# Antibody mutations at a modelled interface with KhpA

A glutamate ends the chain of the bacterial RNA-binding protein KhpA, as modelled here, and marks one edge of the site facing an antibody Fv. Every statement about binding was drawn from computed structures, and nothing was measured. Residues are numbered sequentially along each chain, not by an antibody convention.

Target: MAEVNKSTIKTLIEYIATSLVEQPKSVKVRESHKENYTVMELSVSAEDLGKVIGKNGQTARAIRTLVNAAASKAGEKIIFEIKE

Starting Fv: VH: QVQLPESGPRLVKPSETLSLTCSVSGESINSPFFFWTWIRQHPGKGLEWIGNIYYNGDTDYSPSLKTRLTISIDTSKNQFYLRLNSATAADTAVYYCARFSLGVSGGDGSHYDKTVWGQGTTVTVSS VL: DIVMTQSPLSLPVTPGEPASISCRSSQSHDDSPDSLDLDWYLQKPGQSPQLLIYLASFRASGVPDRFSGSGSGTYFTLKISRVEAEDVGVYYCMQYVGDLLTFGQGTKVEIK

The predicted pose of the binder on its target:
């Protein structure tokens, strides 16, 4: 089993988000499989959206960068999105 | 569908302020999921980024324009604005507004396009 | 201070043949592993730019699968497997680094 795969990347997103928010029990990551890529959708409580987006989107961009790097290492095509 | 028409005077005299409005329809500008952008294109040239504004009024400005540049937002009118002071002929260009997504999915599983562009408006700076 | 350099700047193509455009970032040697945040835009004659590819390799909605992107770090490529007449226009790469957006100079693709 590879050390980095879709499950590892999902856990990474969950760990980061639960570390940033005030309501970690509301953190969920949903996988949606498309024809040739996977969407990993982060949900948090409405009050915590600002914590995961960050000032001017800086936090969301950082999470996306880490997810893209991890996905590339795993040979996976993954898009990180935040649920509205 | 989201539309971003640009509007404002087509002719600006040198030393005056170039002012444009982007009117956003089909979506609220008051959202942490997007940022709003001005981009221009000089005649026969490529695209040049001007600056960004966020729903809370924070801005990012191109270093080359920063000293003359103000971008502002009015969430109650669903509009954002460009002001470029002390206009010169070098500011003659097509001006675009655009919406950029921070990677957002809708509550119903739909997805937003990363970028949506206005149609552009030509501004000429000439006496 | 990031400069995006495209090559070639002019690309005459024959319909049905492949085309390839490159984009190189001036990003320095010691930087982060995060170099997939690159977009490709097409500006067709008389139109606004429209997104083709984001995150180096993902096609935007409605973009035909003859368009593909690849690359990482400082070097990225857009390929058109079989050029069609509707593919003419100017292609731009764009990278978002820090608080700044930077476009390449553009590559003009024309039918010959």
């Amino acid at each position: 089993m590879a050390e980095v795969n879709k499950s590892t990347i999902k856990t990474l997103i969950e760990y980061i988000a639960t570390s940033l928010v005030e309501q970690p029990k509301s953190v969920k990551v949903r996988e949606s499989h498309k024809e040739n890529y996977t969407v990993m959708e982060l949900s948090v409580s409405a009050e915590d959206l600002g914590k995961v987006i960050g000032k001017n989107g800086q936090t969301a961009r950082a999470i996306r960068t880490l997810v893209n790097a991890a996905a590339s290492k795993a040979g996976e095509k993954i898009i990180f999105e935040i649920k509205e | 569908q989201v539309q971003l028409p640009e509007s404002g005077p087509r002719l600006v005299k040198p030393s005056e302020t170039l002012s444009l409005t982007c009117s956003v329809s089909g979506e609220s500008i008051n959202s942490p999921f997007f940022f709003w952008t001005w981009i221009r294109q000089h005649p026969g040239k490529g695209l040049e980024w001007i600056g960004n504004i966020y729903y809370n009024g924070d801005t990012d400005y191109s270093p080359s324009l920063k000293t003359r540049l103000t971008i502002s937002i009015d969430t109650s009118k669903n509009q954002f604005y460009l002001r470029l002071n002390s206009a010169t002929a070098a500011d003659t260009a097509v001006y675009y507004c655009a919406r950029f997504s921070l990677g957002v999915s809708g509550g119903d599983g739909s997805h937003y396009d990363k970028t949506v562009w206005g149609q552009g408006t030509t501004v000429t700076v000439s006496s | 201070d990031i400069v995006m350099t495209q090559s070639p700047l002019s690309l005459p193509v024959t319909p049905g043949e492949p085309a390839s455009i490159s984009c190189r970032s001036s990003q320095s040697h010691d930087d982060s592993p995060d170099s997939l945040d690159l977009d490709w835009y097409l500006q067709k004659p008389g139109q606004s730019p429209q997104l083709l590819i984001y995150l180096a390799s993902f096609r935007a909605s409605g973009v035909p699968d003859r368009f593909s992107g690849s690359g990482s770090g400082t070097y990225f490529t857009l390929k058109i497997s079989r050029v069609e007449a509707e593919d003419v226009g100017v292609y731009y790469c764009m990278q978002y680094v820090g608080d700044l957006l930077t476009f390449g100079q553009g590559t003009k693709v024309e039918i010959k």

## CDR-H1, CDR-L2 and neighbouring loops

The first variant combined heavy-chain p.Phe33Leu with light-chain p.Phe58Met. Phe33 had packed against target Leu49, Ile53 and Glu84, and Phe58 against target Tyr37, Lys77 and Ile79. The variant scored far below the start and had no reliable pose. Broad rings may cover these largely hydrophobic patches better than aliphatic side chains.

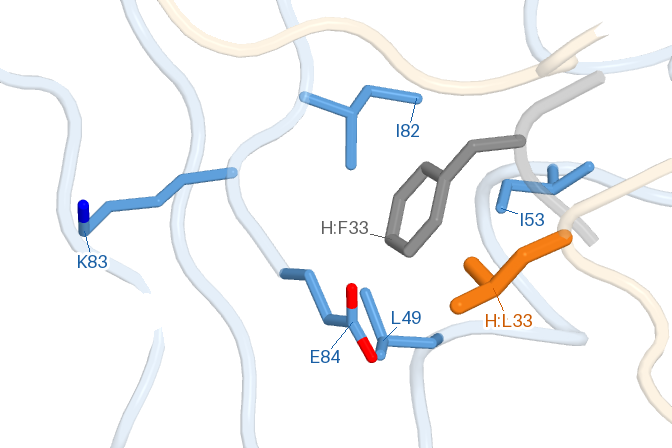
Heavy-chain p.Phe33Leu near target Leu49, Ile53 and Glu84, with the old side chain gray, the new one orange and target residues blue. These views use one predicted model apiece and draw its polar contacts as dashes; the description keeps to bonds found in a majority of the models.

Heavy-chain p.Tyr54Phe and p.Gly107Met were tried with light-chain p.Asp37Gly and p.Leu55Phe. Tyr54 had rested on target Asn56 and Leu55 on target Arg64; Gly107 grazed target Lys83, and Asp37 had no stable partner. The modelled interaction got weaker. With the pose uncertain, no mutation could be singled out.

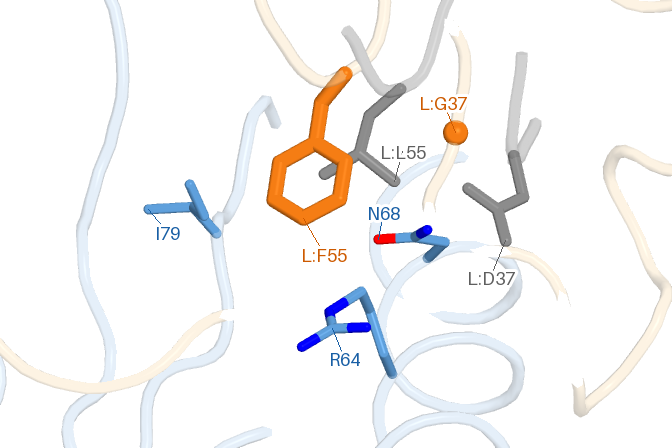
Light-chain p.Leu55Phe and p.Asp37Gly with target Arg64, Asn68 and Ile79.

Heavy-chain p.Leu102Thr was paired with light-chain p.Asp34His. Leu102 had lain against target Gly57, its backbone hydrogen-bonded to target Arg64, while Asp34 brushed target Thr65. The pair ranked far worse and could not be placed confidently. Threonine's shorter reach may have contributed.

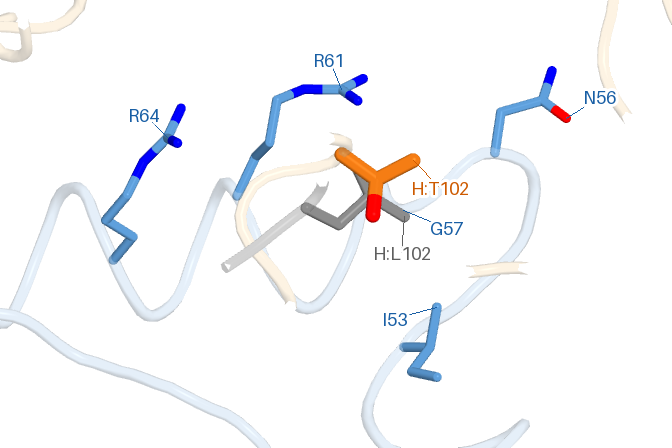
Heavy-chain p.Leu102Thr with target Asn56, Gly57 and Arg64.

Heavy-chain p.Phe33Pro and p.Gly103Met replaced the ring on target Leu49 and Ile53 and a glycine paired backbone to backbone with target Ile82. They were predicted to destabilize the complex greatly, and no dependable pose emerged. Proline offers less surface, and methionine may have crowded the pairing.

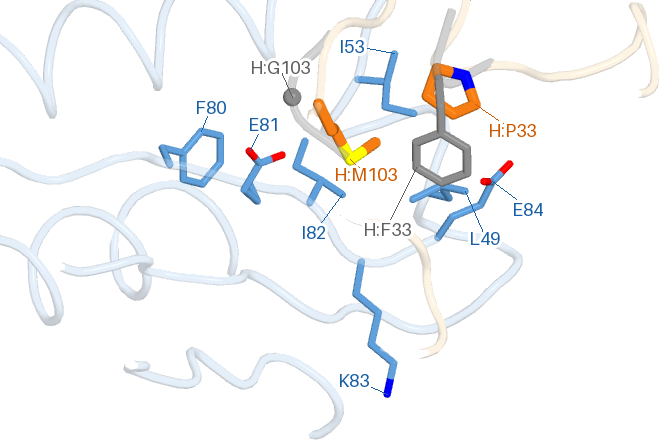
Heavy-chain p.Phe33Pro and p.Gly103Met with target Leu49, Ile53 and Ile82.

## CDR-H3 and the target's C-terminal strand

Heavy-chain p.Val104Lys changed a CDR-H3 valine that had packed against target Glu84. It scored far above the start and became the best design so far. Lysine kept the packing and added a salt bridge to Glu84. That charge pairing probably outweighed the loss of hydrogen bonds to Glu84 from heavy-chain Ser105 and Tyr112.

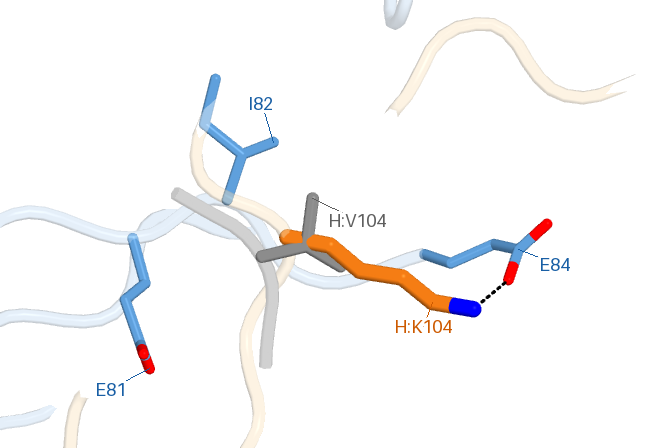
Heavy-chain p.Val104Lys with target Glu81, Ile82 and Glu84.

On that background, heavy-chain p.Gly109Ser altered a glycine that only skimmed target Val39. The modelled interaction became much weaker. Serine found no lasting partner, and heavy-chain Ser105 left target Lys83, changes too small to explain the drop.

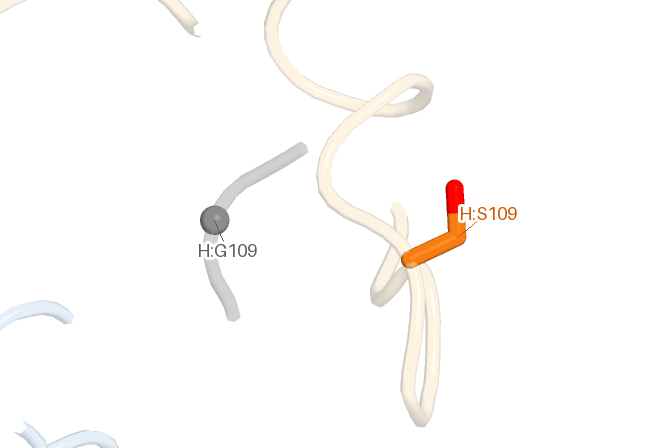
Heavy-chain p.Gly109Ser, with the old binder laid onto the new pose and no target residue near enough to draw.

Heavy-chain p.Tyr112Met removed a ring by then in marginal contact with target Glu81. It ranked far worse than the best design so far. Methionine made no steady contact; the tyrosine may have mattered for shaping CDR-H3.

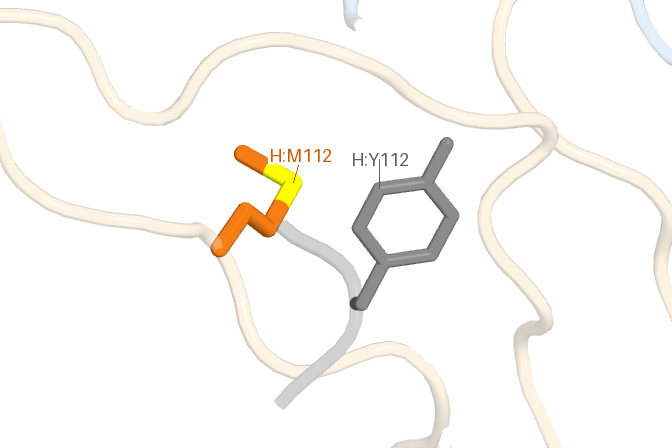
Heavy-chain p.Tyr112Met, with the old binder laid onto the new pose and no target residue within drawing range.

## The target's Asn56 loop and adjoining helix

Heavy-chain p.Tyr54Ala truncated the CDR-H2 ring lying on target Asn56. This was predicted to destabilize the complex severely. Alanine no longer reached the target. New hydrogen bonds formed elsewhere, but heavy-chain Asp58 lost its salt bridge to target Lys55, and light-chain bonds to target Arg61 and Lys77 disappeared. The ring probably helped seat the whole Fv.

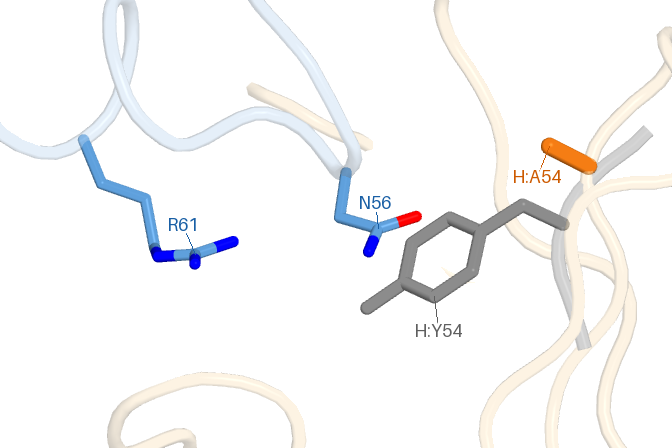
Heavy-chain p.Tyr54Ala with target Asn56 and Arg61.

Heavy-chain p.Gly109Ser, at the glycine near target Val39, returned with light-chain p.Pro33Leu, p.Asp37Glu and p.Asp99Asn. Pro33 had no regular contact, Asp37 grazed target Arg61 and Arg64, and Asp99 formed a salt bridge with Arg61. The combination ranked better, and all four mutations were carried forward. Leu33 packed on target Thr65, and the longer Glu37 formed a salt bridge with Arg64. Asn99 gave up its bridge, and Ser109 stayed clear of the target. Since p.Gly109Ser had fared badly alone, the light-chain mutations probably supplied the gain.

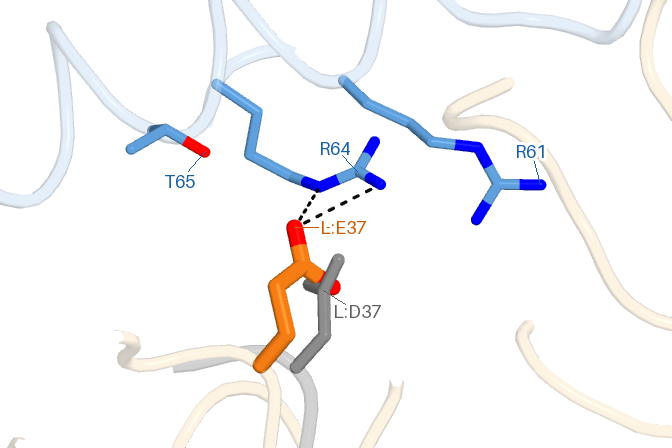
Light-chain p.Asp37Glu with target Arg61, Arg64 and Thr65.

Heavy-chain p.Leu102Tyr enlarged the residue on target Gly57. It scored below the best design so far. Tyrosine packed on target Asn56 and Gly57 and hydrogen-bonded to the Asn56 backbone, but its own backbone bond to target Arg64 was gone. The extra bulk may have displaced the loop.

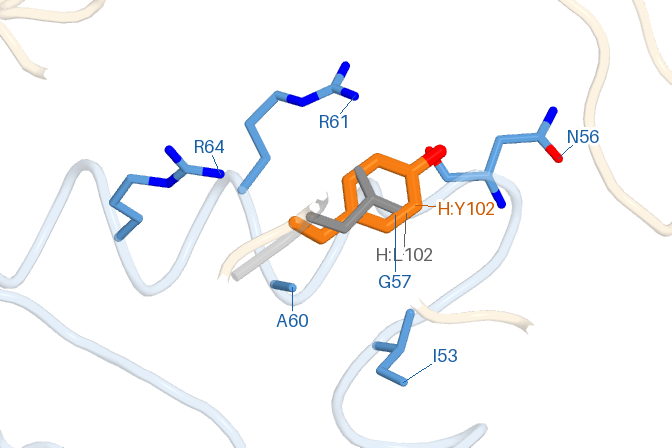
Heavy-chain p.Leu102Tyr with target Asn56, Gly57 and Arg64.

The same mutation was then combined with heavy-chain p.Gly103Asp and light-chain p.Glu37Asp and p.Tyr54Phe. Gly103 had paired with the target Ile82 backbone, Glu37 had bridged to target Arg64, and Tyr54 had packed on target Ile79. The modelled interaction got far weaker. Tyr102 retained the backbone bond to Arg64 this time, and Phe54 stayed on Ile79. However, Asp103 merely packed against Ile82 and Asp37 lost its partner, either of which could have been costly.

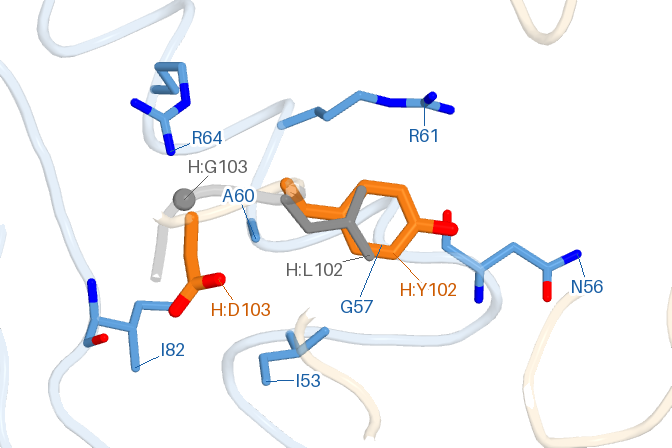
Heavy-chain p.Leu102Tyr and p.Gly103Asp with target Asn56, Gly57, Arg64 and Ile82.

## Charged and polar contacts around CDR-H3

Heavy-chain p.Lys104Gly, p.His111Phe and p.Tyr112Ser accompanied light-chain p.Glu37Asp. Lys104 and Glu37 had held salt bridges to target Glu84 and Arg64, respectively. His111 had brushed target Tyr37 and Glu81, while Tyr112 in this design packed on target Arg64 and Ile79. The variant ranked far worse. Phe111 gained packing on Ile79 and Glu81, and Asp37 switched to target Arg61. These apparently could not offset losing the Glu84 bridge, the Tyr112 contacts and heavy-chain Ser105's hydrogen bond to target Glu41.

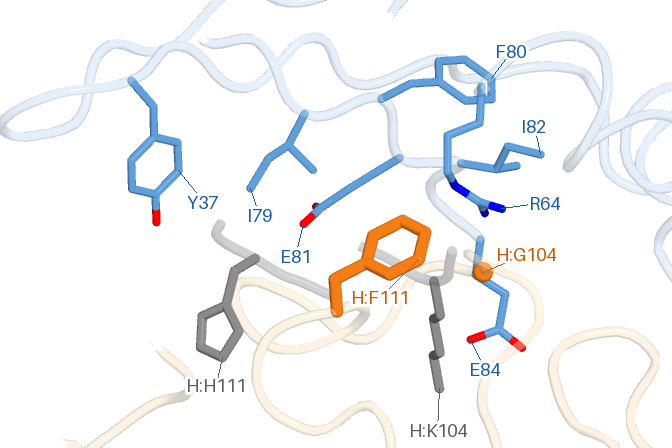
Heavy-chain p.Lys104Gly and p.His111Phe with target Ile79, Glu81 and Glu84.

Another variant joined heavy-chain p.Leu102Gln, p.Lys104Thr and p.His111Asp to light-chain p.Leu36Met. The old residues had met target Gly57, Glu84, Glu81 (lightly) and Asn68, respectively. It scored far below the best design so far, without a trustworthy pose. Removing a positive charge and adding a negative one plausibly suited this acidic region poorly.

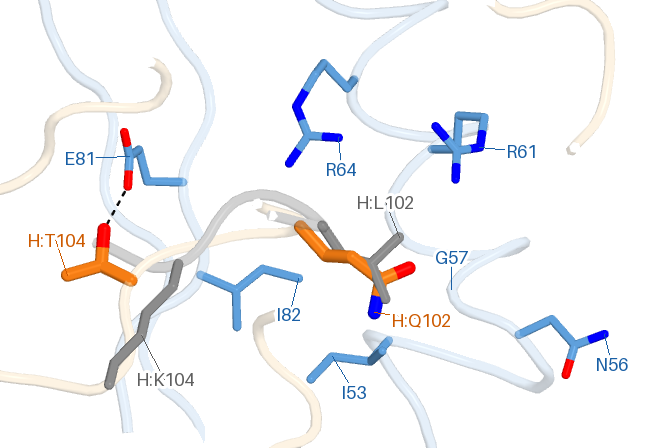
Heavy-chain p.Leu102Gln and p.Lys104Thr with target Gly57, Arg64 and Ile82.

Heavy-chain p.Phe100Leu and p.Lys104Thr were tested with light-chain p.Leu33Asp and p.Asn99Asp. Phe100 had no consistent target contact, Lys104 bridged to target Glu84, Leu33 packed on target Thr65, and Asn99 grazed target Gln58 and Arg61. A large destabilization was predicted. The pose was unresolved, leaving the loss of lysine's charge as just one possible cause.

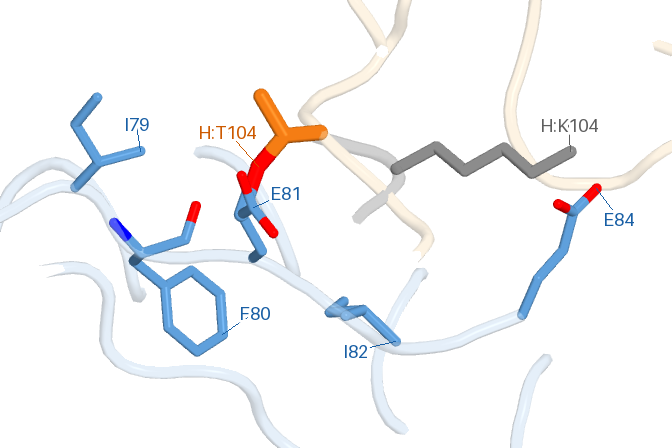
Heavy-chain p.Lys104Thr with target Glu81, Ile82 and Glu84.

Heavy-chain p.Asp58Leu and p.Ser105Thr changed two polar residues. Asp58 had bridged to target Lys55 and packed on target Asn56; Ser105 had hydrogen-bonded to target Glu41, Glu81 and the Ile82 backbone. The pair ranked far worse and gave no convincing pose. Leucine cannot form a salt bridge, and threonine's methyl group may have crowded the strand.

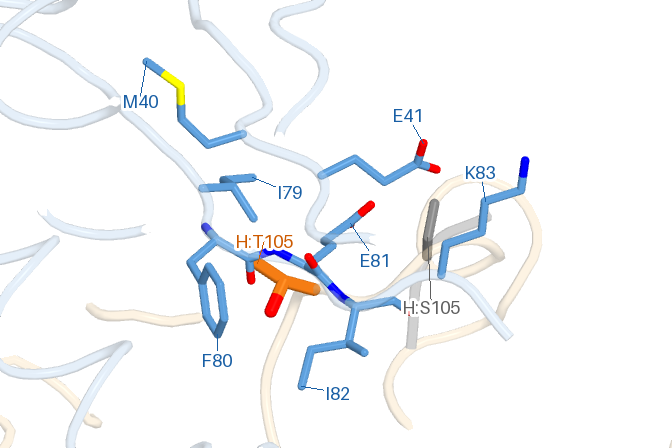
Heavy-chain p.Ser105Thr near target Glu41, Glu81 and Ile82, with the variant laid onto the earlier design's pose.

## Light-chain tyrosines and the flanking salt bridges

Light-chain p.Tyr54Phe and p.Tyr96Lys replaced a framework tyrosine on target Ile79 and a CDR-L3 tyrosine by then just grazing target Arg61. The modelled interaction got stronger, making this the best design so far. Phe54 packed on target Tyr37 as well as Ile79, and heavy-chain Lys114 gained a salt bridge to target Glu81. Lys96 sat near the like-charged target Arg64, so the benefit may have come from ring packing or a wider adjustment. Neither mutation was tested alone.

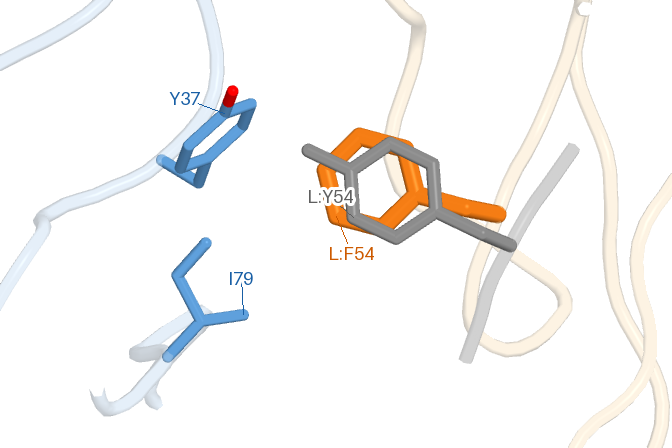
Light-chain p.Tyr54Phe with target Tyr37 and Ile79.

Heavy-chain p.Lys104Thr, at the bridge to target Glu84, was paired with light-chain p.Leu100Arg, at a position without stable target contact. The variant scored below the best design so far. Threonine hydrogen-bonded to Glu84 and packed on target Ile53 and Ile82, while Arg100 found no partner. A neutral hydrogen bond was probably a poor substitute for the charge pair, although an effect of the arginine could not be excluded.

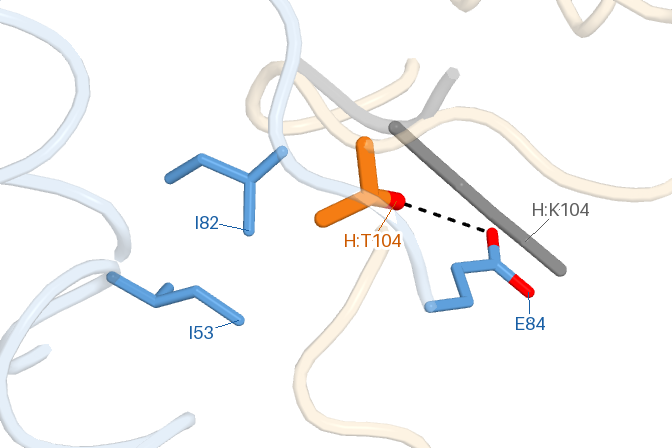
Heavy-chain p.Lys104Thr with target Ile53, Ile82 and Glu84.

Heavy-chain p.Asp58Leu alone replaced the aspartate that bridged to target Lys55 and now hydrogen-bonded to target Asn56. It was predicted to destabilize the complex strongly, and the Fv could not be placed reliably. This polar loop appeared to need a partner able to accept those bonds.

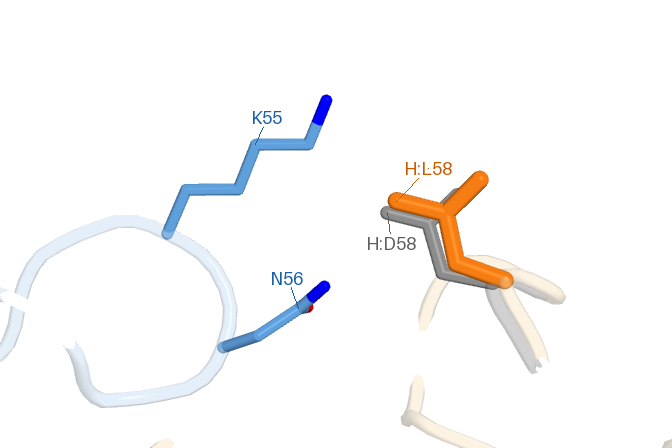
Heavy-chain p.Asp58Leu near target Lys55 and Asn56, with the variant laid onto the earlier design's pose.

## What the predictions favor

The best design overall carried heavy-chain p.Val104Lys and p.Gly109Ser with light-chain p.Pro33Leu, p.Asp37Glu, p.Tyr54Phe, p.Tyr96Lys and p.Asp99Asn. It ranked far better than the start, with a confidently predicted interface.

Final Fv: VH: QVQLPESGPRLVKPSETLSLTCSVSGESINSPFFFWTWIRQHPGKGLEWIGNIYYNGDTDYSPSLKTRLTISIDTSKNQFYLRLNSATAADTAVYYCARFSLGKSGGDSSHYDKTVWGQGTTVTVSS VL: DIVMTQSPLSLPVTPGEPASISCRSSQSHDDSLDSLELDWYLQKPGQSPQLLIFLASFRASGVPDRFSGSGSGTYFTLKISRVEAEDVGVYYCMQKVGNLLTFGQGTKVEIK

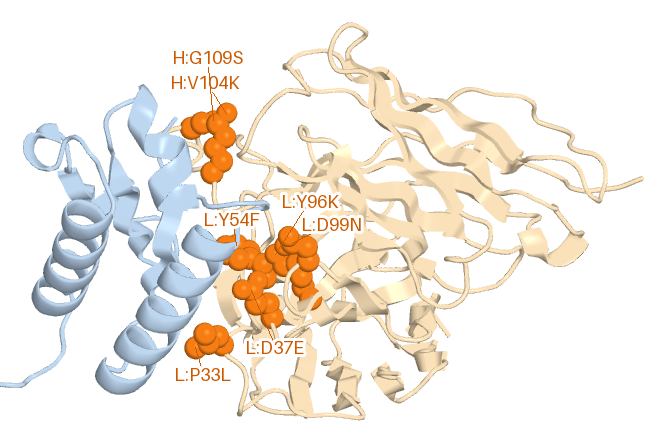
The whole final complex, with the target pale blue, the binder pale orange and side chains that differ from the start as orange spheres.

The predictions favored matching the target's charges. Single mutations supported heavy-chain Lys104 facing target Glu84 and heavy-chain Asp58 facing target Lys55. They also supported heavy-chain Tyr54 on target Asn56, heavy-chain Tyr112 within CDR-H3, and leucine over tyrosine at heavy-chain position 102.

Combined mutations gave less direct support for light-chain Glu37 reaching target Arg64, an aromatic heavy-chain residue 33 over target Leu49 and Ile53, and light-chain rings at 54 and 58 over target Tyr37 and Ile79. They likewise pointed to keeping heavy-chain Gly103 and Ser105 small for pairing with the target Ile82 backbone. The changes to avoid were neutralizing the partners of Glu84 and Lys55, removing the packing rings, and adding bulk where CDR-H3 lay closest to the target.